A minibinder against bacterial methylated-DNA--protein-cysteine methyltransferase

The binder covered the C-terminal helix and neighbouring loops of a bacterial methylated-DNA--protein-cysteine methyltransferase. This surface mixed leucines and alanines with charged side chains and had a tryptophan near the end of the chain.

Target sequence: MRWTVIDSPIDRLSVAVDESGVCGVHFGAVDGAGEVAEPEPMLAAAVEEVRAYFAGELTDFTVPLSVRRGSDFERAVWQQMSLIPYGEMRTYGEIAAAVGDPGAARAVGVACNRNPIPVIVPCHRIVGAGGKLVGFGGGLPRKRFLLELEARVALQRAWQ

Starting binder sequence: RELSEETRENLKKSLDALIAVALNSVGEEEEDEEGEEEEEELLEEHKERVKATAQEDIDFLEDKIEEFRERGRIRYAEALEEVLEEFKEIVEQ

This is the structural model for those sequences.
């Protein structure tokens, strides 16, 4: 597992890859890690896509993912998150229904906070009833930023 | 400018998302249950309107901004003004 740290509009981000793909994103710099000057191809591709995402130039990540942990329920939630289109939102209840457990909205929220690859696996696109921003592992200001970015870019693209 | 049905639907979804995020941020900061009800009502009213042009969305937002200001809900009005300015920059190019 190899980490790099990059700047972003939501402060420093740490991105990790293993032999199979992106296995982690962390809000902040991990363990005094810095920007890797010459990242290997998989890490370089991941960083390029994250930077393009924040520039509003990428709406769909293509880098392979390596999900190394999580219960069957958590993995199912993270898979359903990845199906939410860029610029759209779903409620915790809608995701609970999609994974086959319609009464599990609170458990979906717990799974969201345990997402190992935020931003790329879009837990920020899950919101409360009426669009309320009820929680986020990176804090609500970051969640707001991600949602506003996606809504603005989606609006621009819909108009074009 | 006339919009295709697909473009209208995508534009509506995207604008609804932007409005929701802006207004929910104000409600969270103020811990204002009455304000949260007001944003829910605005979102539902916007969703139910039939819109043929982007100008109709602009007119709707301008009316709601004025309504919020008349009711003393200045931070909600300011949040919608930011949304309106961004929407105008997109559609008036």
């Amino acid at each position: 597992m190899r980490w790099t740290v990059i700047d972003s509009p939501i402060d420093r981000l740490s991105v990790a890859v293993d032999e199979s793909g992106v296995c982690g994103v962390h809000f902040g710099a991990v363990d005094g890690a810095g920007e890797v000057a010459e990242p290997e191809p998989m890490l370089a591709a991941a960083v390029e896509e994250v930077r393009a995402y924040f520039a509003g130039e990428l709406t769909d990540f293509t880098v392979p993912l390596s999900v190394r942990r999580g219960s069957d329920f958590e993995r199912a939630v993270w898979q359903q998150m990845s199906l939410i289109p860029y610029g759209e939102m779903r409620t915790y209840g809608e995701i609970a229904a999609a994974v086959g457990d319609p009464g599990a909205a609170r458990a979906v929220g717990v799974a969201c906070n345990r997402n190992p690859i935020p931003v790329i696996v879009p837990c920020h696109r899950i919101v409360g009833a009426g669009g309320k921003l009820v929680g986020f592992g990176g804090g609500l200001p970051r969640k707001r930023f991600l949602l506003e970015l996606e809504a603005r870019v989606a609006l621009q693209r819909a108009w074009q | 400018r006339e919009l295709s049905e697909e473009t209208r639907e995508n534009l509506k979804k995207s604008l609804d998302a932007l409005i929701a995020v802006a207004l929910n941020s104000v409600g969270e900061e103020e811990e204002d249950e009455e304000g949260e009800e007001e944003e829910e009502e605005l979102l539902e009213e916007h969703k139910e309107r039939v819109k043929a042009t982007a100008q109709e969305d602009i007119d709707f937002l301008e009316d709601k901004i004025e309504e919020f200001r008349e009711r003393g809900r200045i931070r909600y009005a300011e949040a919608l003004e930011e949304v309106l300015e961004e929407f105008k920059e997109i559609v008036e190019q």

At the start, helix 1 of the 93-residue binder ran along the target helix, while helix 4 met target Arg152, Leu155 and Trp159. All structures and binding outcomes here were predicted from modelled interfaces, and none was measured. Each variant was made from the best design so far, called the reference, and compared with it.

Changing arginine 1 to valine, asparagine 24 to serine and glutamate 29 to tryptophan gave a predicted poorer binder than the reference. Binder Arg1 and Asn24 had hydrogen-bonded to the target backbone at Trp159 and Gly131, respectively. Losing those bonds may have mattered, but the variant could not be placed reliably on the target.

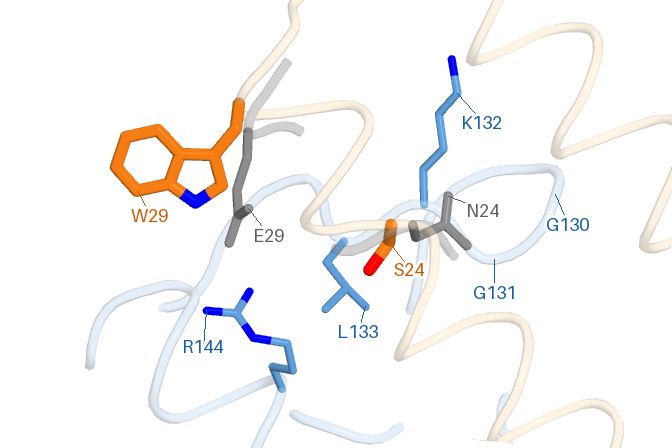
Asparagine 24 to serine and glutamate 29 to tryptophan near target Gly131, Lys132 and Arg144, with old side chains gray, new ones orange and target residues blue. Dashes in these pictures mark polar contacts in a single prediction; the text follows the consensus of the predictions, so the two can differ.

Alanine 54 to serine with phenylalanine 87 to tryptophan was predicted to weaken the interaction greatly. Binder Ala54 had rested against target Trp159, and binder Phe87 against target Leu155. Added polarity or bulk could have disturbed these nonpolar contacts, though no dependable complex emerged.

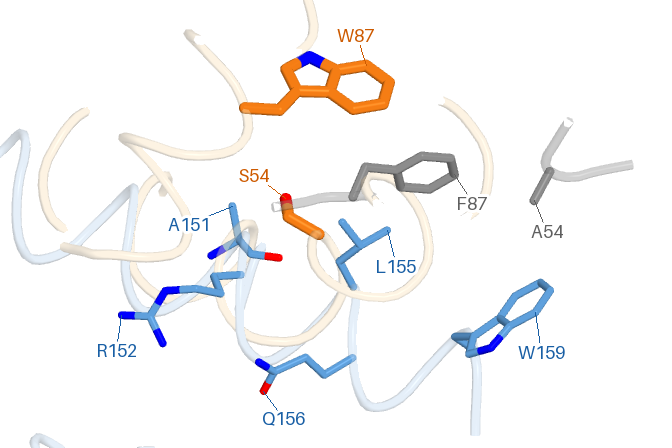
Alanine 54 to serine and phenylalanine 87 to tryptophan, overlaid on the reference pose near target Leu155 and Trp159.

Carrying serine 14 to valine and glutamate 28 to histidine, the binder was expected to be weaker than the reference. Binder Ser14 had fitted against target Ala154 and Leu155, whereas binder Glu28 had only grazed the surface. Branched valine may have crowded the helices, but the variant's placement was uncertain.

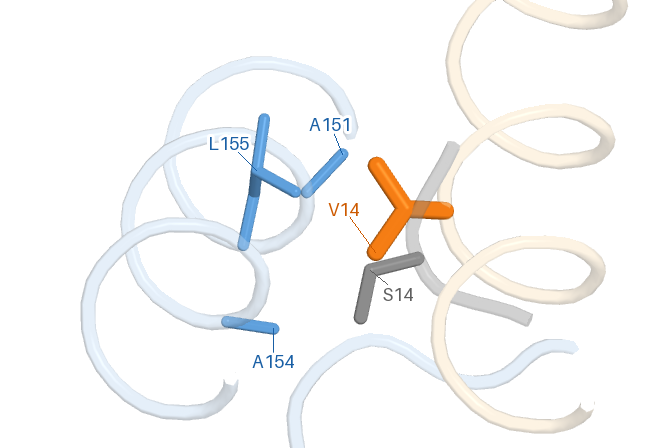
Serine 14 to valine beside target Ala151, Ala154 and Leu155.

Predicted binding after lysine 12 to arginine and phenylalanine 87 to tyrosine was stronger, and this variant became the reference. Binder position 12 had no steady contact either way, and the tyrosine kept an aromatic ring against target Leu155. Binder Asn24 traded its bond to target Gly131 for contact with target Leu133. These shifts did not clearly explain the gain.

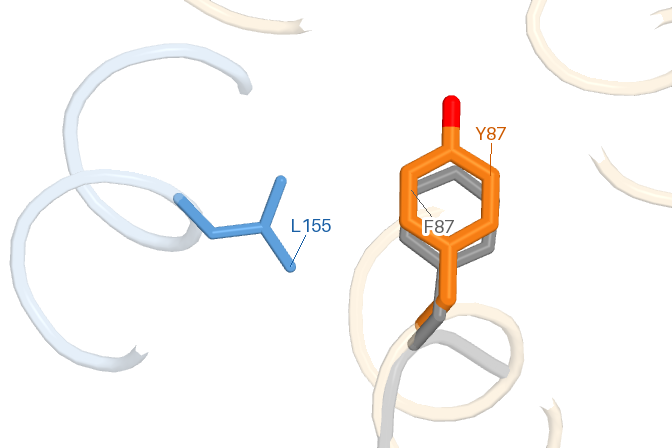
Phenylalanine 87 to tyrosine beside target Leu155.

With threonine 7 to valine and tyrosine 76 to phenylalanine, computed affinity fell sharply. Each substitution removed a hydroxyl, and no reliable complex resulted. Binder Thr7 had only brushed target Ala158 and binder Tyr76 had no steady target contact, so the contacts left the loss unexplained.

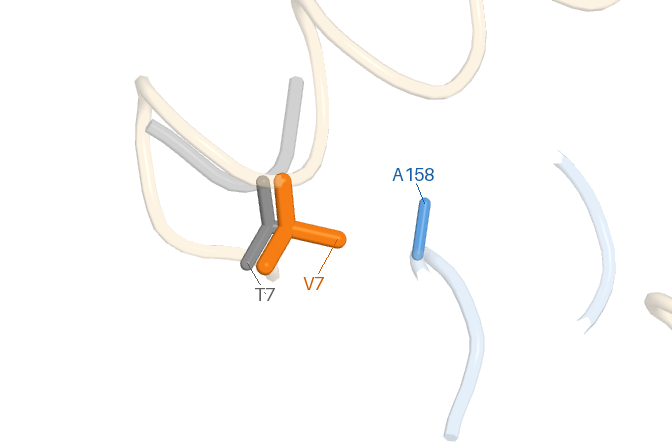
Threonine 7 to valine beside target Ala158.

The variant with arginine 1 to glutamine and leucine 18 to isoleucine was compared with the reference, and its predicted binding was far worse. Binder Arg1 had touched target Trp159, and binder Leu18, midway along helix 1, had met target Ala151. Isoleucine branches nearer the backbone and may have fitted badly, but no trustworthy placement was found.

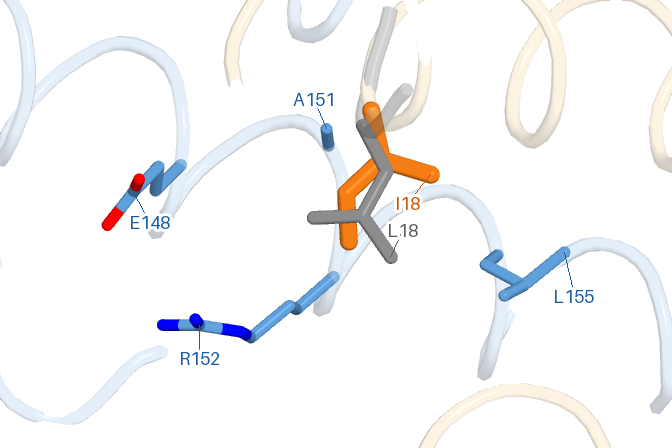
Leucine 18 to isoleucine among target Glu148, Ala151 and Arg152.

Arginine 1 to isoleucine alone gave a predicted poorer binder. The arginine had lain against target Trp159 and bonded to its backbone, whereas isoleucine made no steady contact, perhaps leaving a greasy side chain exposed.

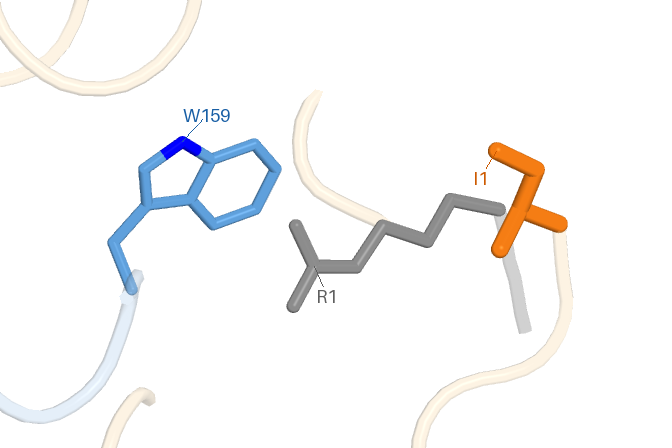
Arginine 1 to isoleucine near target Trp159.

Together, valine 21 to tyrosine, glutamate 86 to glutamine and valine 91 to leucine greatly weakened the modelled interaction. Binder Val21 had met target Arg144 and Leu147, and binder Val91 target Trp159. Both grew larger, while neutral glutamine could not keep the salt bridge to target Arg152. With no credible complex, the cause stayed open.

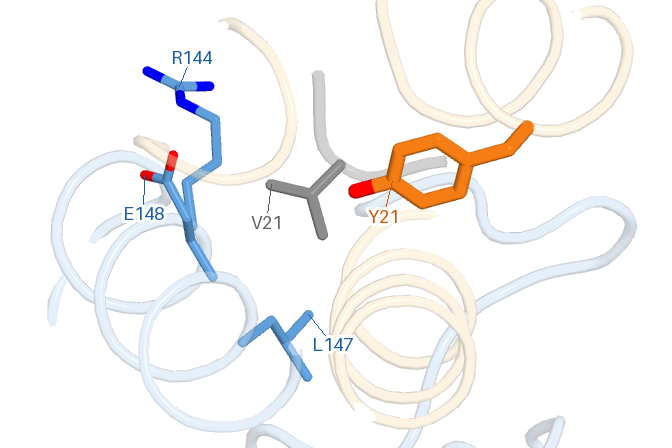
Valine 21 to tyrosine, overlaid on the reference pose near target Arg144, Leu147 and Glu148.

Carrying alanine 17 to isoleucine, alanine 20 to leucine and serine 25 to methionine, the binder was predicted to be far stronger, and it became the reference. The two helix 1 alanines had scarcely reached the target. Now binder Ile17 contacted target Glu88, Met89, Leu147 and Ala151, and binder Leu20 covered target Met89, Gly131 and Leu133. The methionine leaned on target Arg144, and binder Asn24 took over the serine's hydrogen bonding to that residue. Filling space with nonpolar side chains probably helped, though no single substitution could be credited.

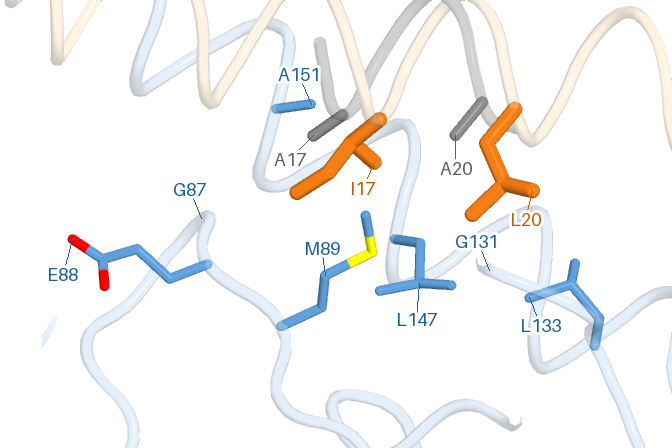
Alanine 17 to isoleucine and alanine 20 to leucine near target Met89, Leu133 and Leu147.

Modelled binding after lysine 13 to histidine, glutamate 40 to glutamine and leucine 43 to asparagine was weaker. The histidine still touched target Glu88 but lacked the lysine's salt bridge. On binder helix 2, Gln40 loosened its contact with target Gly130, while Asn43 bonded to that glycine's backbone. The lost charge pair may have outweighed the new bond.

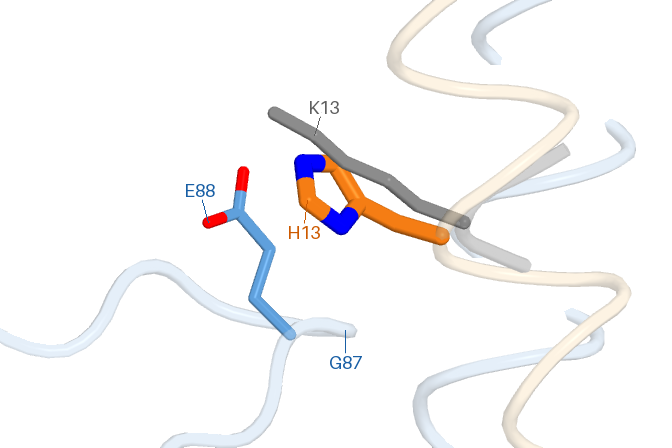
Lysine 13 to histidine beside target Gly87 and Glu88.

With leucine 20 to tryptophan, predicted affinity fell. The larger ring additionally reached target Val127, Lys132 and Leu147 and bonded to the backbone of target Gly131. However, binder Ile17 lost target Leu147, and binder Ser14 lost its hydrogen bond to target Leu155. The bulk may have won local contacts at the expense of the fit along helix 1.

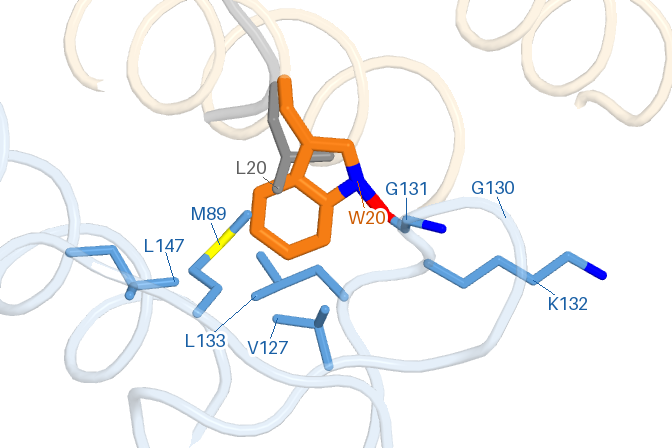
Leucine 20 to tryptophan among target Met89, Val127, Gly131 and Leu133.

The variant with leucine 3 to phenylalanine, valine 21 to isoleucine and valine 91 to leucine was judged worse in predicted binding. Binder positions 3 and 91 stayed on target Trp159, and the isoleucine gained target Leu133. Binder Leu20 lost that same residue, and binder Ser14 and Asn24 lost hydrogen bonds, suggesting that the larger side chains displaced their neighbours.

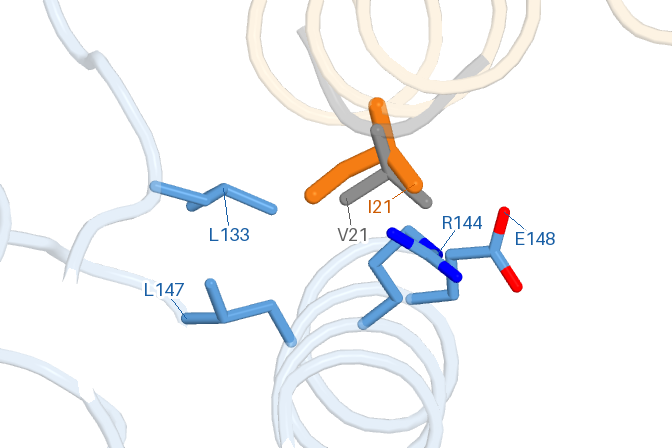
Valine 21 to isoleucine near target Leu133, Arg144 and Leu147.

Arginine 1 to alanine with isoleucine 17 to methionine gave a binder predicted to be much poorer. The alanine let go of target Trp159. The methionine kept the isoleucine's partners and added target Gly87, while binder Leu18 lost target Glu148. A flexible methionine may have filled the site less firmly, but its effect was not isolated.

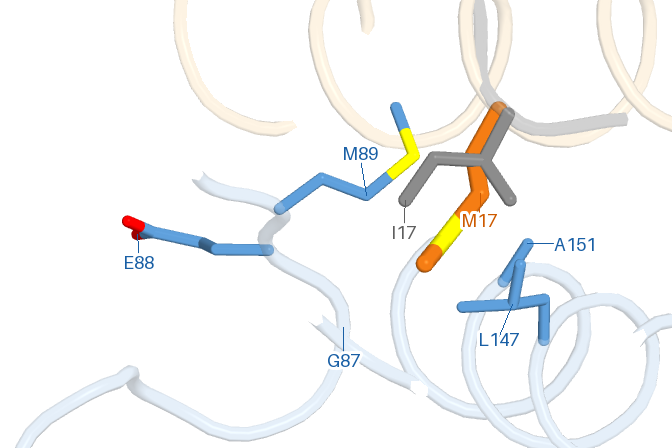
Isoleucine 17 to methionine among target Gly87, Met89 and Leu147.

Threonine 7 to tryptophan weakened the computed interaction. A glancing contact with target Ala158 gave way to contact with the target's last residue, Gln160. That polar chain end probably offered a large ring little shelter.

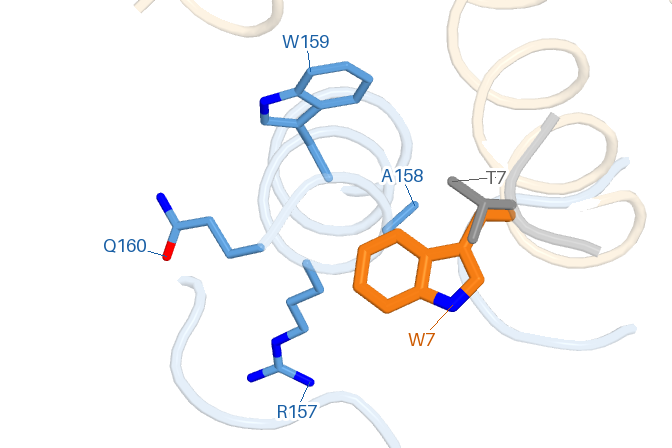
Threonine 7 to tryptophan near target Ala158 and Gln160.

Carrying arginine 1 to serine, the binder was expected to be stronger, and it became the reference. The serine gave up the arginine's contact with target Trp159, and binder Leu11 lost target Leu155, so contacts did not explain the gain. Since isoleucine had fared worse here on an earlier reference, this terminus may prefer a small polar residue.

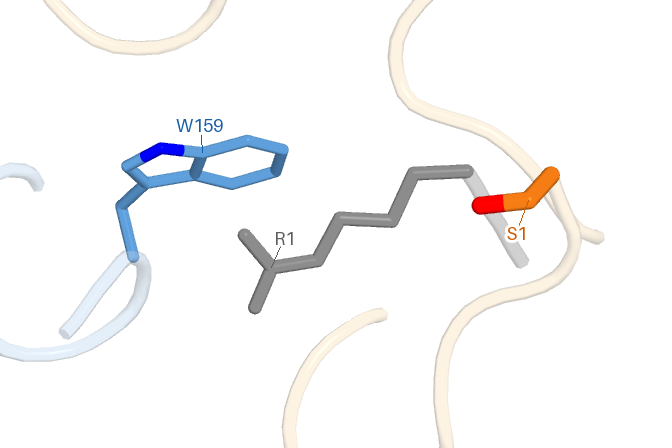
Arginine 1 to serine near target Trp159.

Predicted binding after leucine 11 to isoleucine, leucine 61 to methionine and lysine 64 to alanine was far weaker. The isoleucine kept target Ala158 and Trp159 and added Leu155, but binder Ile90 lost its backbone hydrogen bond to target Trp159, and binder Val21 lost target Glu148. Neither helix 3 position, 61 or 64, steadily touched the target, so any effect from them was presumably indirect.

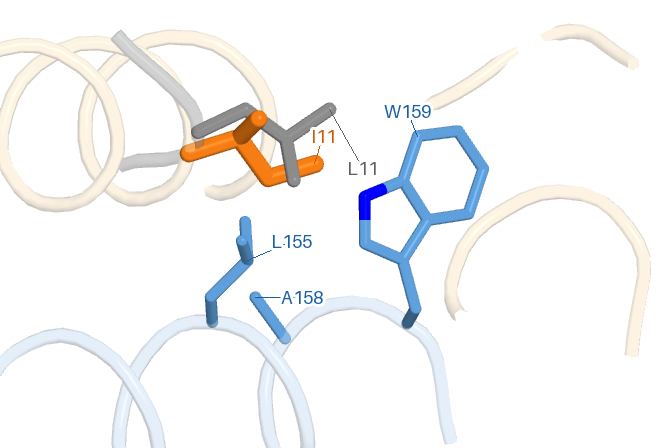
Leucine 11 to isoleucine beside target Leu155, Ala158 and Trp159.

With glutamate 9 to arginine and leucine 18 to methionine, modelled affinity fell steeply. Binder position 9 had no steady contact in either form. The leucine had nestled among target Glu148, Ala151 and Arg152, whereas the methionine met only target Leu155. Vacating that central site was a plausible cause, although the charge reversal could have contributed.

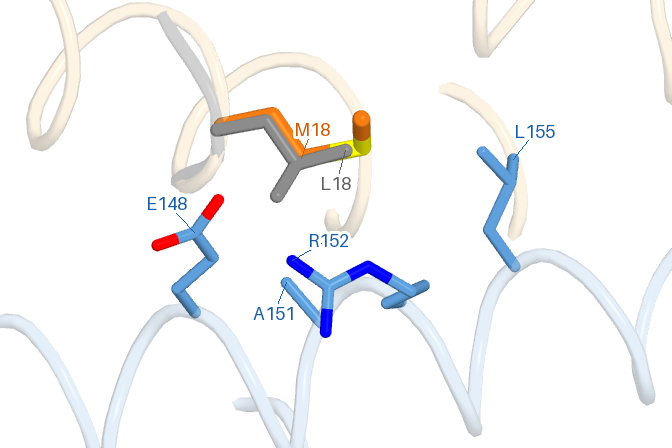
Leucine 18 to methionine near target Glu148, Ala151, Arg152 and Leu155.

The best design overall combined arginine 1 to serine, lysine 12 to arginine, alanine 17 to isoleucine, alanine 20 to leucine, serine 25 to methionine and phenylalanine 87 to tyrosine. It had a confidently modelled interface and was predicted to bind far better than the start.

Final binder sequence: SELSEETRENLRKSLDILILVALNMVGEEEEDEEGEEEEEELLEEHKERVKATAQEDIDFLEDKIEEFRERGRIRYAEALEEVLEEYKEIVEQ

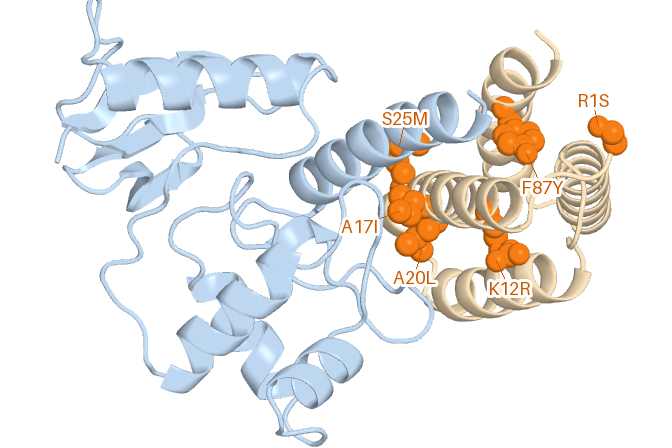
The final complex, with the target pale blue, the binder pale orange and side chains that differ from the start as orange spheres.

The predictions favored a binder whose helix 1 presented medium-sized nonpolar side chains: Ile17 and Leu20 by target Met89, Leu18 over target Ala151, and Val21 and Met25 against target Arg144. Binder Leu3, Leu11, Ala54, Ile90 and Val91 surrounded target Trp159, and binder Tyr87 covered target Leu155. Complementary charges paired binder Lys13, Glu28, Glu36 and Glu86 with target Glu88, Arg144, Lys132 and Arg152, respectively, while binder Ser14 and Asn24 supplied hydrogen bonds.

In single substitutions, the predictions favored serine at binder position 1 and disfavored isoleucine there, as well as tryptophan at 7 or 20. Less directly, the combined variants argued against removing salt bridges, reshaping binder Leu11, Ile17 or Leu18, and enlarging side chains that already fitted, even where doing so added contacts.